The starting design was a 72-residue, three-helix minibinder that lay mainly with its third helix against the target, 3-methylmercaptopropionyl-CoA ligase from Alphaproteobacteria. All structures and binding effects described here were computed, not measured.

Target sequence: MYTLVITGGFNVYPKEIEDEIDAIPGVFESAVIGLPHKDFGEGVTAVVVRSKEAGVDEKTILAALDGRLAKFKLPKRVVFVDELPRNTMGKVQKNVLREHFADLYIPSARAS

Starting binder sequence: SAFERSAREIDRFIEADFTDLERAIAEGERLHREFLRLAGQSGDPGRVRRILRKLRRRMIFMYRDRRAAQAQ

Computed backbone of the complex, before any changes:
């Protein structure tokens, strides 16, 4: 079961973050995943589906969370998709999201 | 509290893998009825609505899957 993210040596539980994100006006649903990050091992990442015609952006979501969650739990990035991938019985497929966004925190190889 | 236990049961259900579609549907419907019975204890109607929305989203896929199987 891949419900835990370990970032900078801290245990982060996606459900806690998802509940706070889902309460933000304009958010339809969210999935929190860990992605490879050179400094933290895993970067906490929020994948968000906006409500129909909602205009909420990354900055607004991060600002709303800043007063509700400890700093180490805050997503490093918020990315938007039209829908979350689900299997035939409706389970969100976080592995598909991790594959799609795998390089989010990986700088250019030439930069190193 | 009974409400918090019911909410946690729904959280576990939403994250669960199932192999028996009819049993999954029956369990989801049982959890839905129980959560509705306890919803007044929350004091947070927004949270109640979000939990119900998540459960309903999971159940819609199960109902569609059942309907597709019956049409064969």
């Amino acid at each position: 079961m891949y419900t835990l993210v370990i970032t900078g040596g801290f245990n982060v539980y996606p459900k806690e973050i998802e509940d706070e994100i889902d309460a933000i006006p304009g958010v339809f649903e969210s999935a929190v995943i860990g992605l490879p990050h050179k400094d933290f091992g895993e970067g906490v990442t929020a994948v968000v589906v906006r409500s129909k015609e909602a205009g909420v952006d990354e900055k607004t979501i991060l600002a709303a969370l800043d007063g509700r969650l400890a700093k180490f739990k805050l997503p490093k990035r918020v990315v938007f998709v039209d829908e979350l991938p689900r299997n035939t019985m409706g389970k969100v497929q976080k592995n598909v999201l991790r594959e799609h966004f795998a390089d989010l925190y990986i700088p250019s190889a030439r930069a190193s | 509290s009974a409400f918090e236990r019911s909410a946690r049961e729904i959280d576990r259900f939403i994250e669960a893998d199932f192999t028996d579609l009819e049993r999954a549907i029956a369990e989801g419907e049982r959890l839905h009825r129980e959560f509705l019975r306890l919803a007044g204890q929350s004091g947070d109607p927004g949270r109640v609505r979000r939990i119900l929305r998540k459960l309903r989203r999971r159940m819609i896929f199960m109902y569609r899957d059942r309907r597709a199987a019956q049409a064969q």

Along binder helix 3, Arg50 rested on target Asp22 and Ala23, and Lys54 formed salt bridges with target Asp19 and Asp22. Binder Arg53 and Arg57 met the target strand bearing Phe28 and Glu29, while binder Arg58, Phe61 and Met62 engaged the target loop from Arg86 to Lys91. Binder Phe18 and Leu21 also touched Met89 in that loop, and binder Asp11 and Asp17 paired with target Lys15 and Lys91, respectively. Each trial mutated the baseline, meaning the best design up to that point.

## Trial 1: R57Q+F61R

The first trial evaluated R57Q+F61R, and the result was predicted to be a far looser binder than the starting design. Binder Arg57 had touched target Phe28 and paired with Glu29, and binder Phe61 had covered target Arg86, Met89 and Gly90. Neither replacement held a stable contact, and the binder adopted a different pose. A positive charge may be a poor substitute for a ring beside target Arg86, although the two effects were not separated.

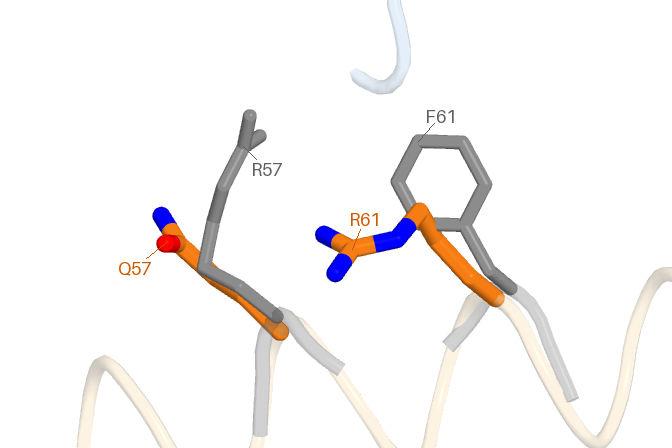
R57Q+F61R, with the old binder laid onto the new pose, old side chains in gray and new ones in orange; target residues, blue in close-ups, are too distant to appear. Only one of the repeated predictions is pictured each time, with dashes for its possible hydrogen bonds; the description keeps to bonds found in a majority of the models.

## Trial 2: R50K+K54S

Binding was assessed for R50K+K54S, and the variant was computed to bind much less strongly than the baseline. It could not be placed reliably on the target. Serine at binder position 54 cannot reproduce the salt bridges to target Asp19 and Asp22, and lysine at position 50 keeps the charge but lacks arginine's flat guanidinium group. Either could have weakened the hold on this acidic helix.

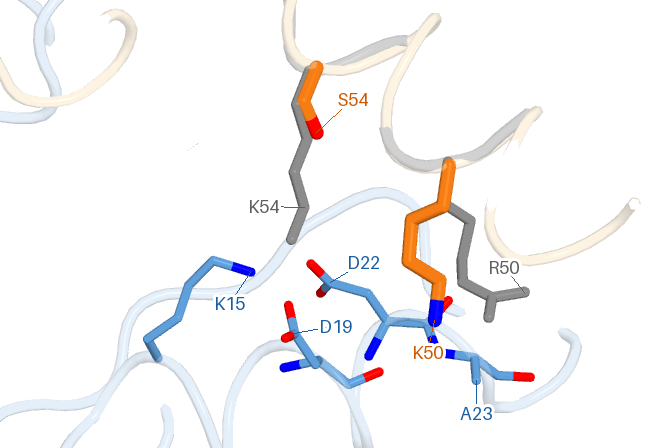
R50K+K54S laid onto the earlier pose, with target Lys15, Asp19, Asp22 and Ala23.

## Trial 3: R50P+R53W

Given R50P+R53W, the binder was expected to bind far worse. Binder Arg50 had lain against target Asp22 and Ala23, and binder Arg53 had hydrogen-bonded to the backbone of target Phe28. No dependable pose emerged for the variant. Proline lacks a backbone amide hydrogen and may have disturbed helix 3, and the pair also removed two positive charges near an acidic surface.

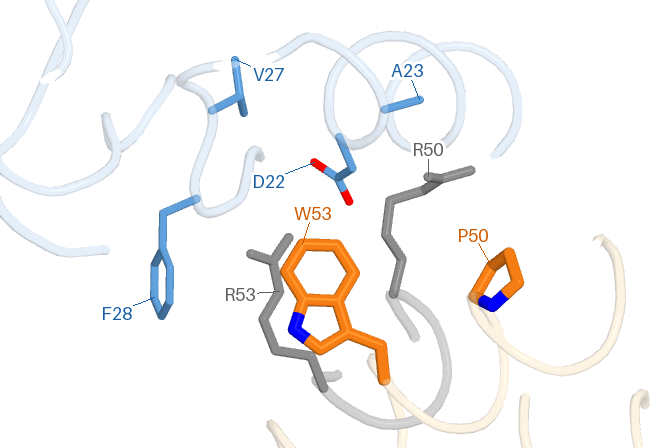
R50P+R53W, with target Asp22, Ala23, Val27 and Phe28.

## Trial 4: L21M+R57N

Following L21M+R57N, the modelled complex showed greatly impaired binding. Binder Met21 touched target Met89 as leucine had. Binder Asn57 stayed against target Phe28 and exchanged the salt bridge to Glu29 for a hydrogen bond, while binder Phe61 lost contact with target Met89. Poorer nonpolar packing may have contributed, but these modest changes do not fully explain so large a loss.

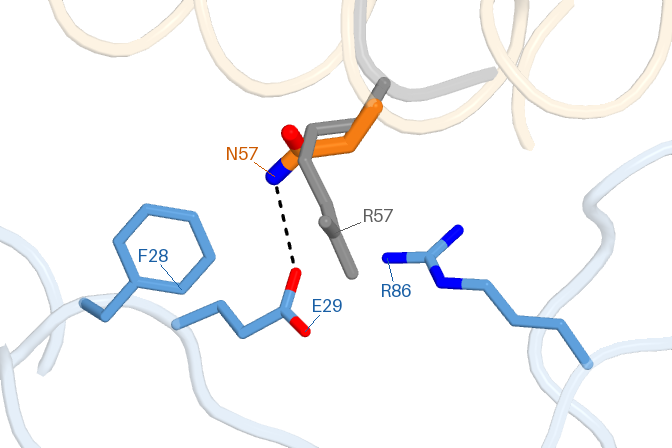
R57N, with target Phe28, Glu29 and Arg86.

## Trial 5: R50V+K54Y

In the model, R50V+K54Y appeared to leave the binder much worse at binding, and the starting design remained the baseline. The variant's position on the target was uncertain. Both mutations put neutral side chains where positive ones had faced the target's Asp19 and Asp22 patch, which suggests, in line with trial 2, that this patch favors long, basic partners.

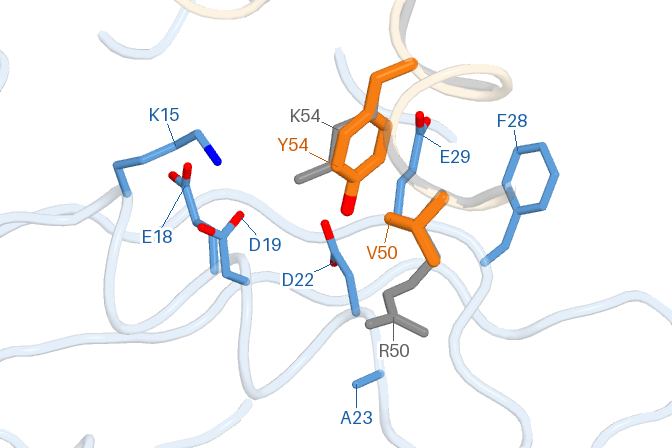
R50V+K54Y laid onto the earlier pose, with target Lys15, Glu18, Asp19, Asp22, Ala23, Phe28 and Glu29.

## Trial 6: D65Y+A68R

The pair under evaluation was D65Y+A68R, and it gave a binder predicted to be tighter than the baseline. Binder Asp65, late in helix 3, had only grazed target Thr88 and Met89, whereas tyrosine packed against both. Binder Arg68 brushed target Thr88, where alanine had made no lasting contact, and binder Lys54 stopped packing against target Asp22 but kept its salt bridges. An aromatic ring plausibly suits these uncharged loop residues better than a carboxylate, though neither mutation was tested alone. Both were carried forward.

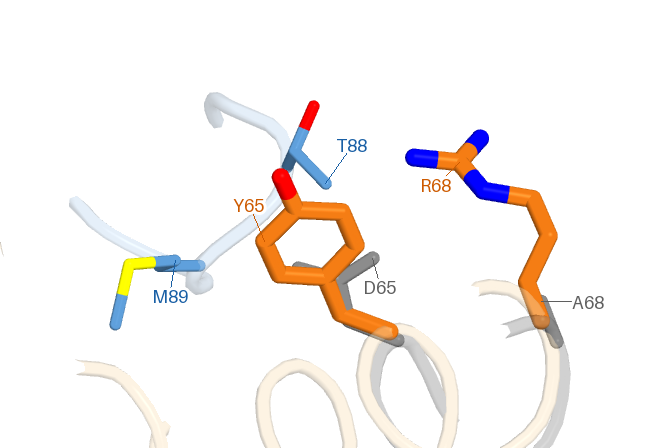
D65Y+A68R, with target Thr88 and Met89.

## Trial 7: D17P+R57Y

When D17P+R57Y was assessed, its computed binding was far weaker than that of the new baseline, and no trustworthy pose was found. Proline in the binder loop could not retain the salt bridge from Asp17 to target Lys91, and it would also restrict the backbone. A rigid tyrosine at binder position 57 may additionally have fitted poorly among target Phe28, Glu29 and Arg86.

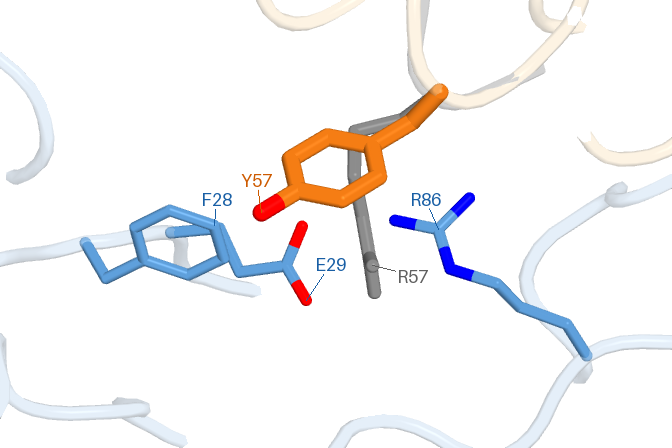
R57Y laid onto the earlier pose, with target Phe28, Glu29 and Arg86.

## Trial 8: R53W+Y65H

With R53W+Y65H, the binder was expected to bind about as well as before, so the baseline was kept. Binder Trp53 gave up the hydrogen bond to the backbone of target Phe28 but lay against both Phe28 and Glu29. Binder His65 only skimmed target Thr88 and Met89. Elsewhere, binder Leu21 gained contact with target Met89, and binder Phe61 lost one with target Thr88. Gains and losses may have cancelled, or each may have been small.

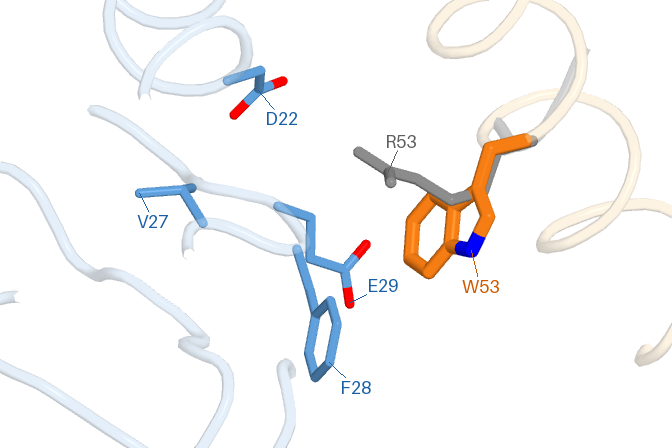
R53W, with target Asp22, Val27, Phe28 and Glu29.

## Trial 9: R53Q+F61W

After R53Q+F61W, predicted binding was essentially unchanged, and neither mutation was retained. Binder Gln53 lost arginine's contacts with target Phe28, while the larger Trp61 kept phenylalanine's loop contacts and added target Asn87. Binder Lys54 and Arg57 also gained packing against target Asp22 and Glu29, respectively. The contacts of binder Arg53 thus seemed dispensable, at least when others were added.

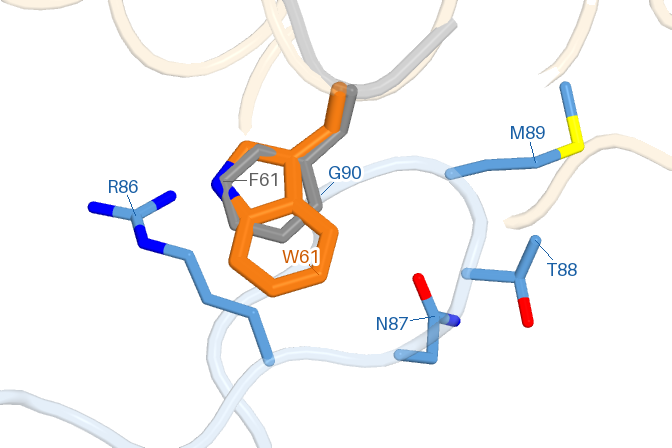
F61W, with target Arg86, Asn87, Thr88, Met89 and Gly90.

## Trial 10: R23A+R57I

As modelled, R23A+R57I appeared to make the binder better at binding the target. Binder Arg57 had paired with target Glu29 but also sat near the like charge of target Arg86. Isoleucine gave up the salt bridge and packed against target Phe28 and Arg86. Relief of repulsion alone seems insufficient, since variants with neutral glutamine, asparagine or tyrosine here had fared badly, so a compact nonpolar shape may matter. Binder position 23, in helix 2, had no stable target contact before or after, though an indirect contribution remains possible. Both mutations entered the baseline.

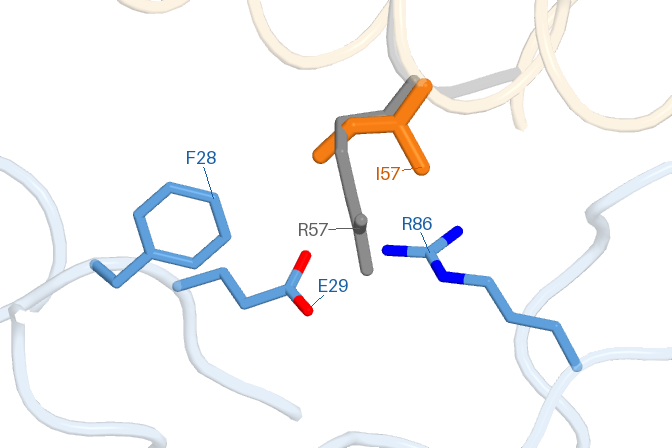
R57I, with target Phe28, Glu29 and Arg86.

## Trial 11: F61L+Y65R

This trial evaluated F61L+Y65R, and the resulting binder was predicted to be far looser than the baseline. Binder Leu61 still touched target Arg86 and Gly90 but no longer reached Met89. Binder Arg65 preserved contact with target Thr88 and Met89 and added a hydrogen bond to Thr88. That bond apparently could not make up for removing two aromatic rings from the face that met the loop.

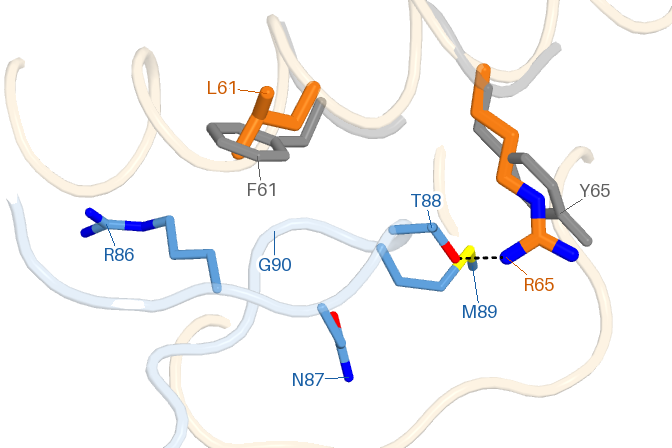
F61L+Y65R, with target Arg86, Asn87, Thr88, Met89 and Gly90.

## Trial 12: I57E+M62V

Binding was next assessed for I57E+M62V, which was computed to bind much more weakly than the baseline and could not be positioned with confidence. Glutamate at binder position 57 would put a negative charge near target Glu29 and replace the nonpolar surface that had met Phe28. Valine at binder position 62 is shorter than methionine and less favorable in a helix, and may have fallen short of target Met89.

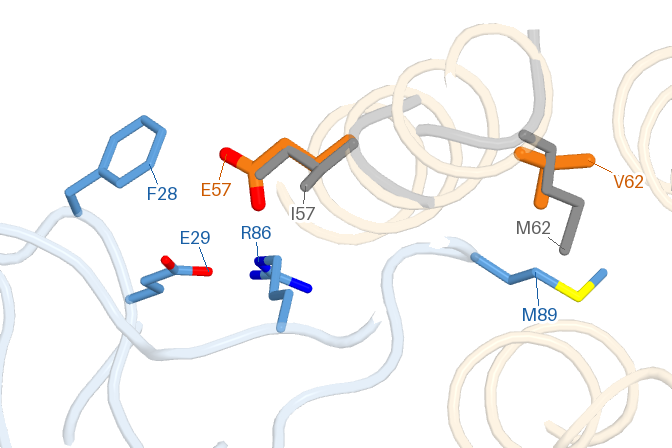
I57E+M62V laid onto the earlier pose, with target Phe28, Glu29, Arg86 and Met89.

## Trial 13: R50H+F61W

If given R50H+F61W, the binder was expected to bind much worse. Binder His50 kept contact with target Asp22 but not Ala23, and binder Trp61 touched target Arg86 and Gly90 but not Met89. Binder Lys54 also lost its salt bridge to target Asp22, and Ile57 its contact with target Arg86. Tryptophan had been tolerated in trial 9, so histidine may have been responsible, or the larger ring may have fitted less well beside binder Ile57.

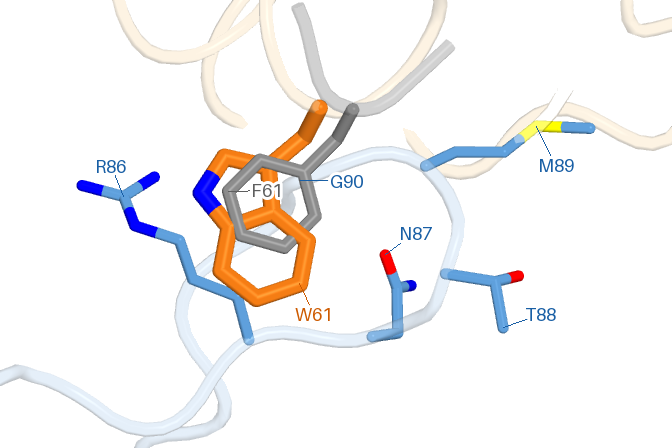
F61W, with the target loop from Arg86 to Gly90.

## Trial 14: I14F+F61L

Following I14F+F61L, the complex showed severely impaired binding in the prediction. Binder position 14, in helix 1, made only glancing contact with target Lys91 with either side chain. Binder Leu61 again missed target Met89, and binder Phe18 also lost that contact, although Arg58 gained it. Binder Asp17 no longer packed against target Lys91, and binder Glu15 was no longer near the like charge of target Glu18. Together with trial 11, this suggests that leucine covers the loop less well than phenylalanine.

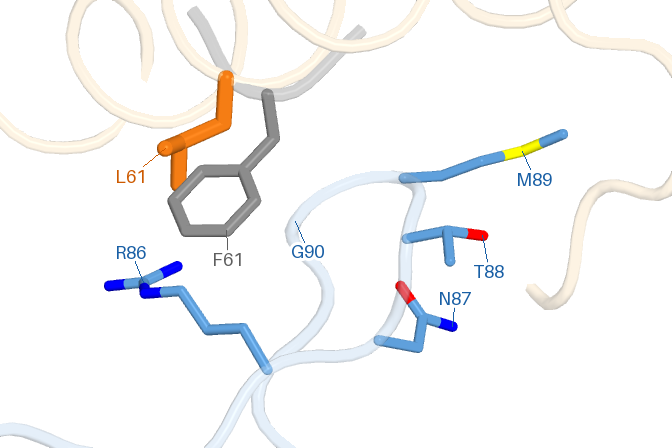
F61L, with the target loop from Arg86 to Gly90.

## Trial 15: R50K+R53N

In the model, R50K+R53N appeared to leave the binder far worse at binding. Binder Lys50 hydrogen-bonded to the backbone of target Val27 instead of resting on Asp22 and Ala23. Binder Asn53 made no persistent contact, and binder Lys54 lost its salt bridge to target Asp19. Because losing the contacts at position 53 had been tolerated in trial 9, the change at position 50 is the likelier cause, which would mean that positive charge alone is not enough there.

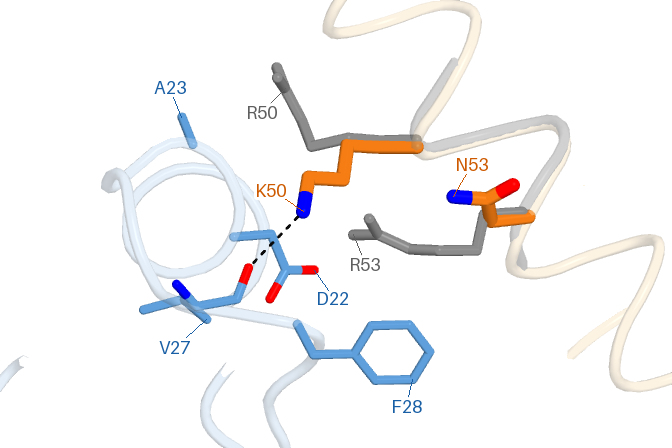
R50K+R53N, with target Asp22, Ala23, Val27 and Phe28.

## Trial 16: E27L+A69L

The mutations evaluated were E27L+A69L, and they yielded a binder predicted to be tighter than the baseline. Neither binder position 27, in helix 2, nor position 69, near the end of helix 3, had a lasting target contact before or after, so the contacts do not explain the gain. Leucine may have altered packing within the binder itself. Both mutations were kept.

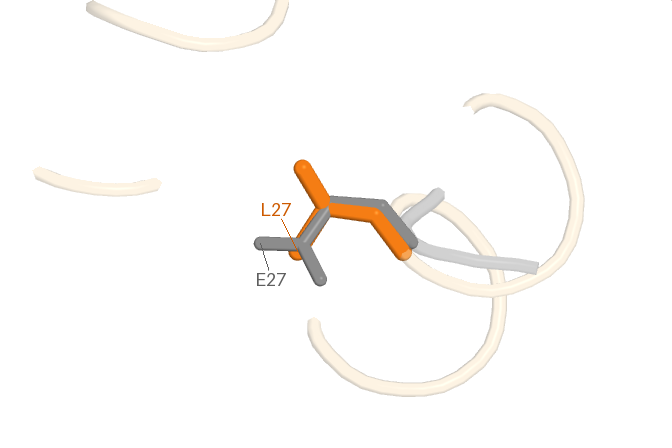
E27L, with no target residue near enough to be drawn.

## The final design and the target's preferences

The best design came from trial 16 and carried R23A+E27L+R57I+D65Y+A68R+A69L. It was predicted to bind far better than the starting design, and its interface was modelled with confidence.

Final binder sequence: SAFERSAREIDRFIEADFTDLEAAIALGERLHREFLRLAGQSGDPGRVRRILRKLRIRMIFMYRYRRRLQAQ

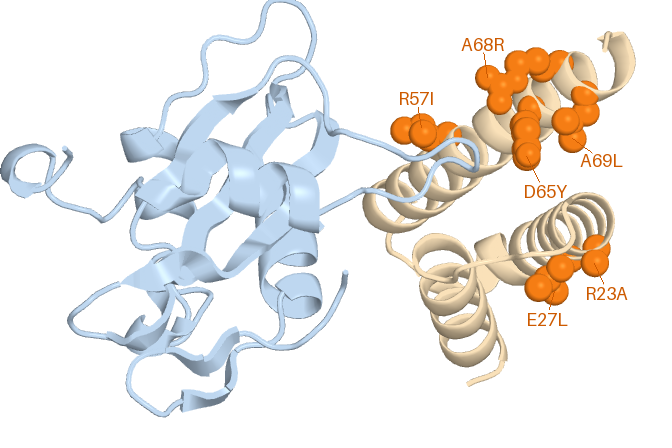
The final complex, with the target in pale blue, the binder in pale orange and side chains that differ from the start as orange spheres.

The predictions favored a third helix that was basic where it met the target's acidic helix and largely nonpolar where it met the loop. Binder Arg50 and Lys54 suited the patch formed by target Asp19, Asp22 and Ala23, and a compact isoleucine at position 57 suited target Phe28 and Arg86. Aromatic Phe61 and Tyr65, together with binder Phe18, Leu21 and Met62, gathered around target Met89. Binder Arg58, hydrogen-bonded to the Met89 backbone, and Asp11, paired with target Lys15, were never varied, and binder Asp17 retained its salt bridge to target Lys91. Position 53 appeared more tolerant, as variants with tryptophan or glutamine there could match the baseline.

The predictions disfavored variants that replaced binder Arg50, even with lysine, or removed the charge of Lys54. The same held for glutamine, asparagine, glutamate or tyrosine at position 57, leucine or arginine at position 61, and proline at position 17. Because mutations were always made in pairs, each of these single-position preferences remains an inference.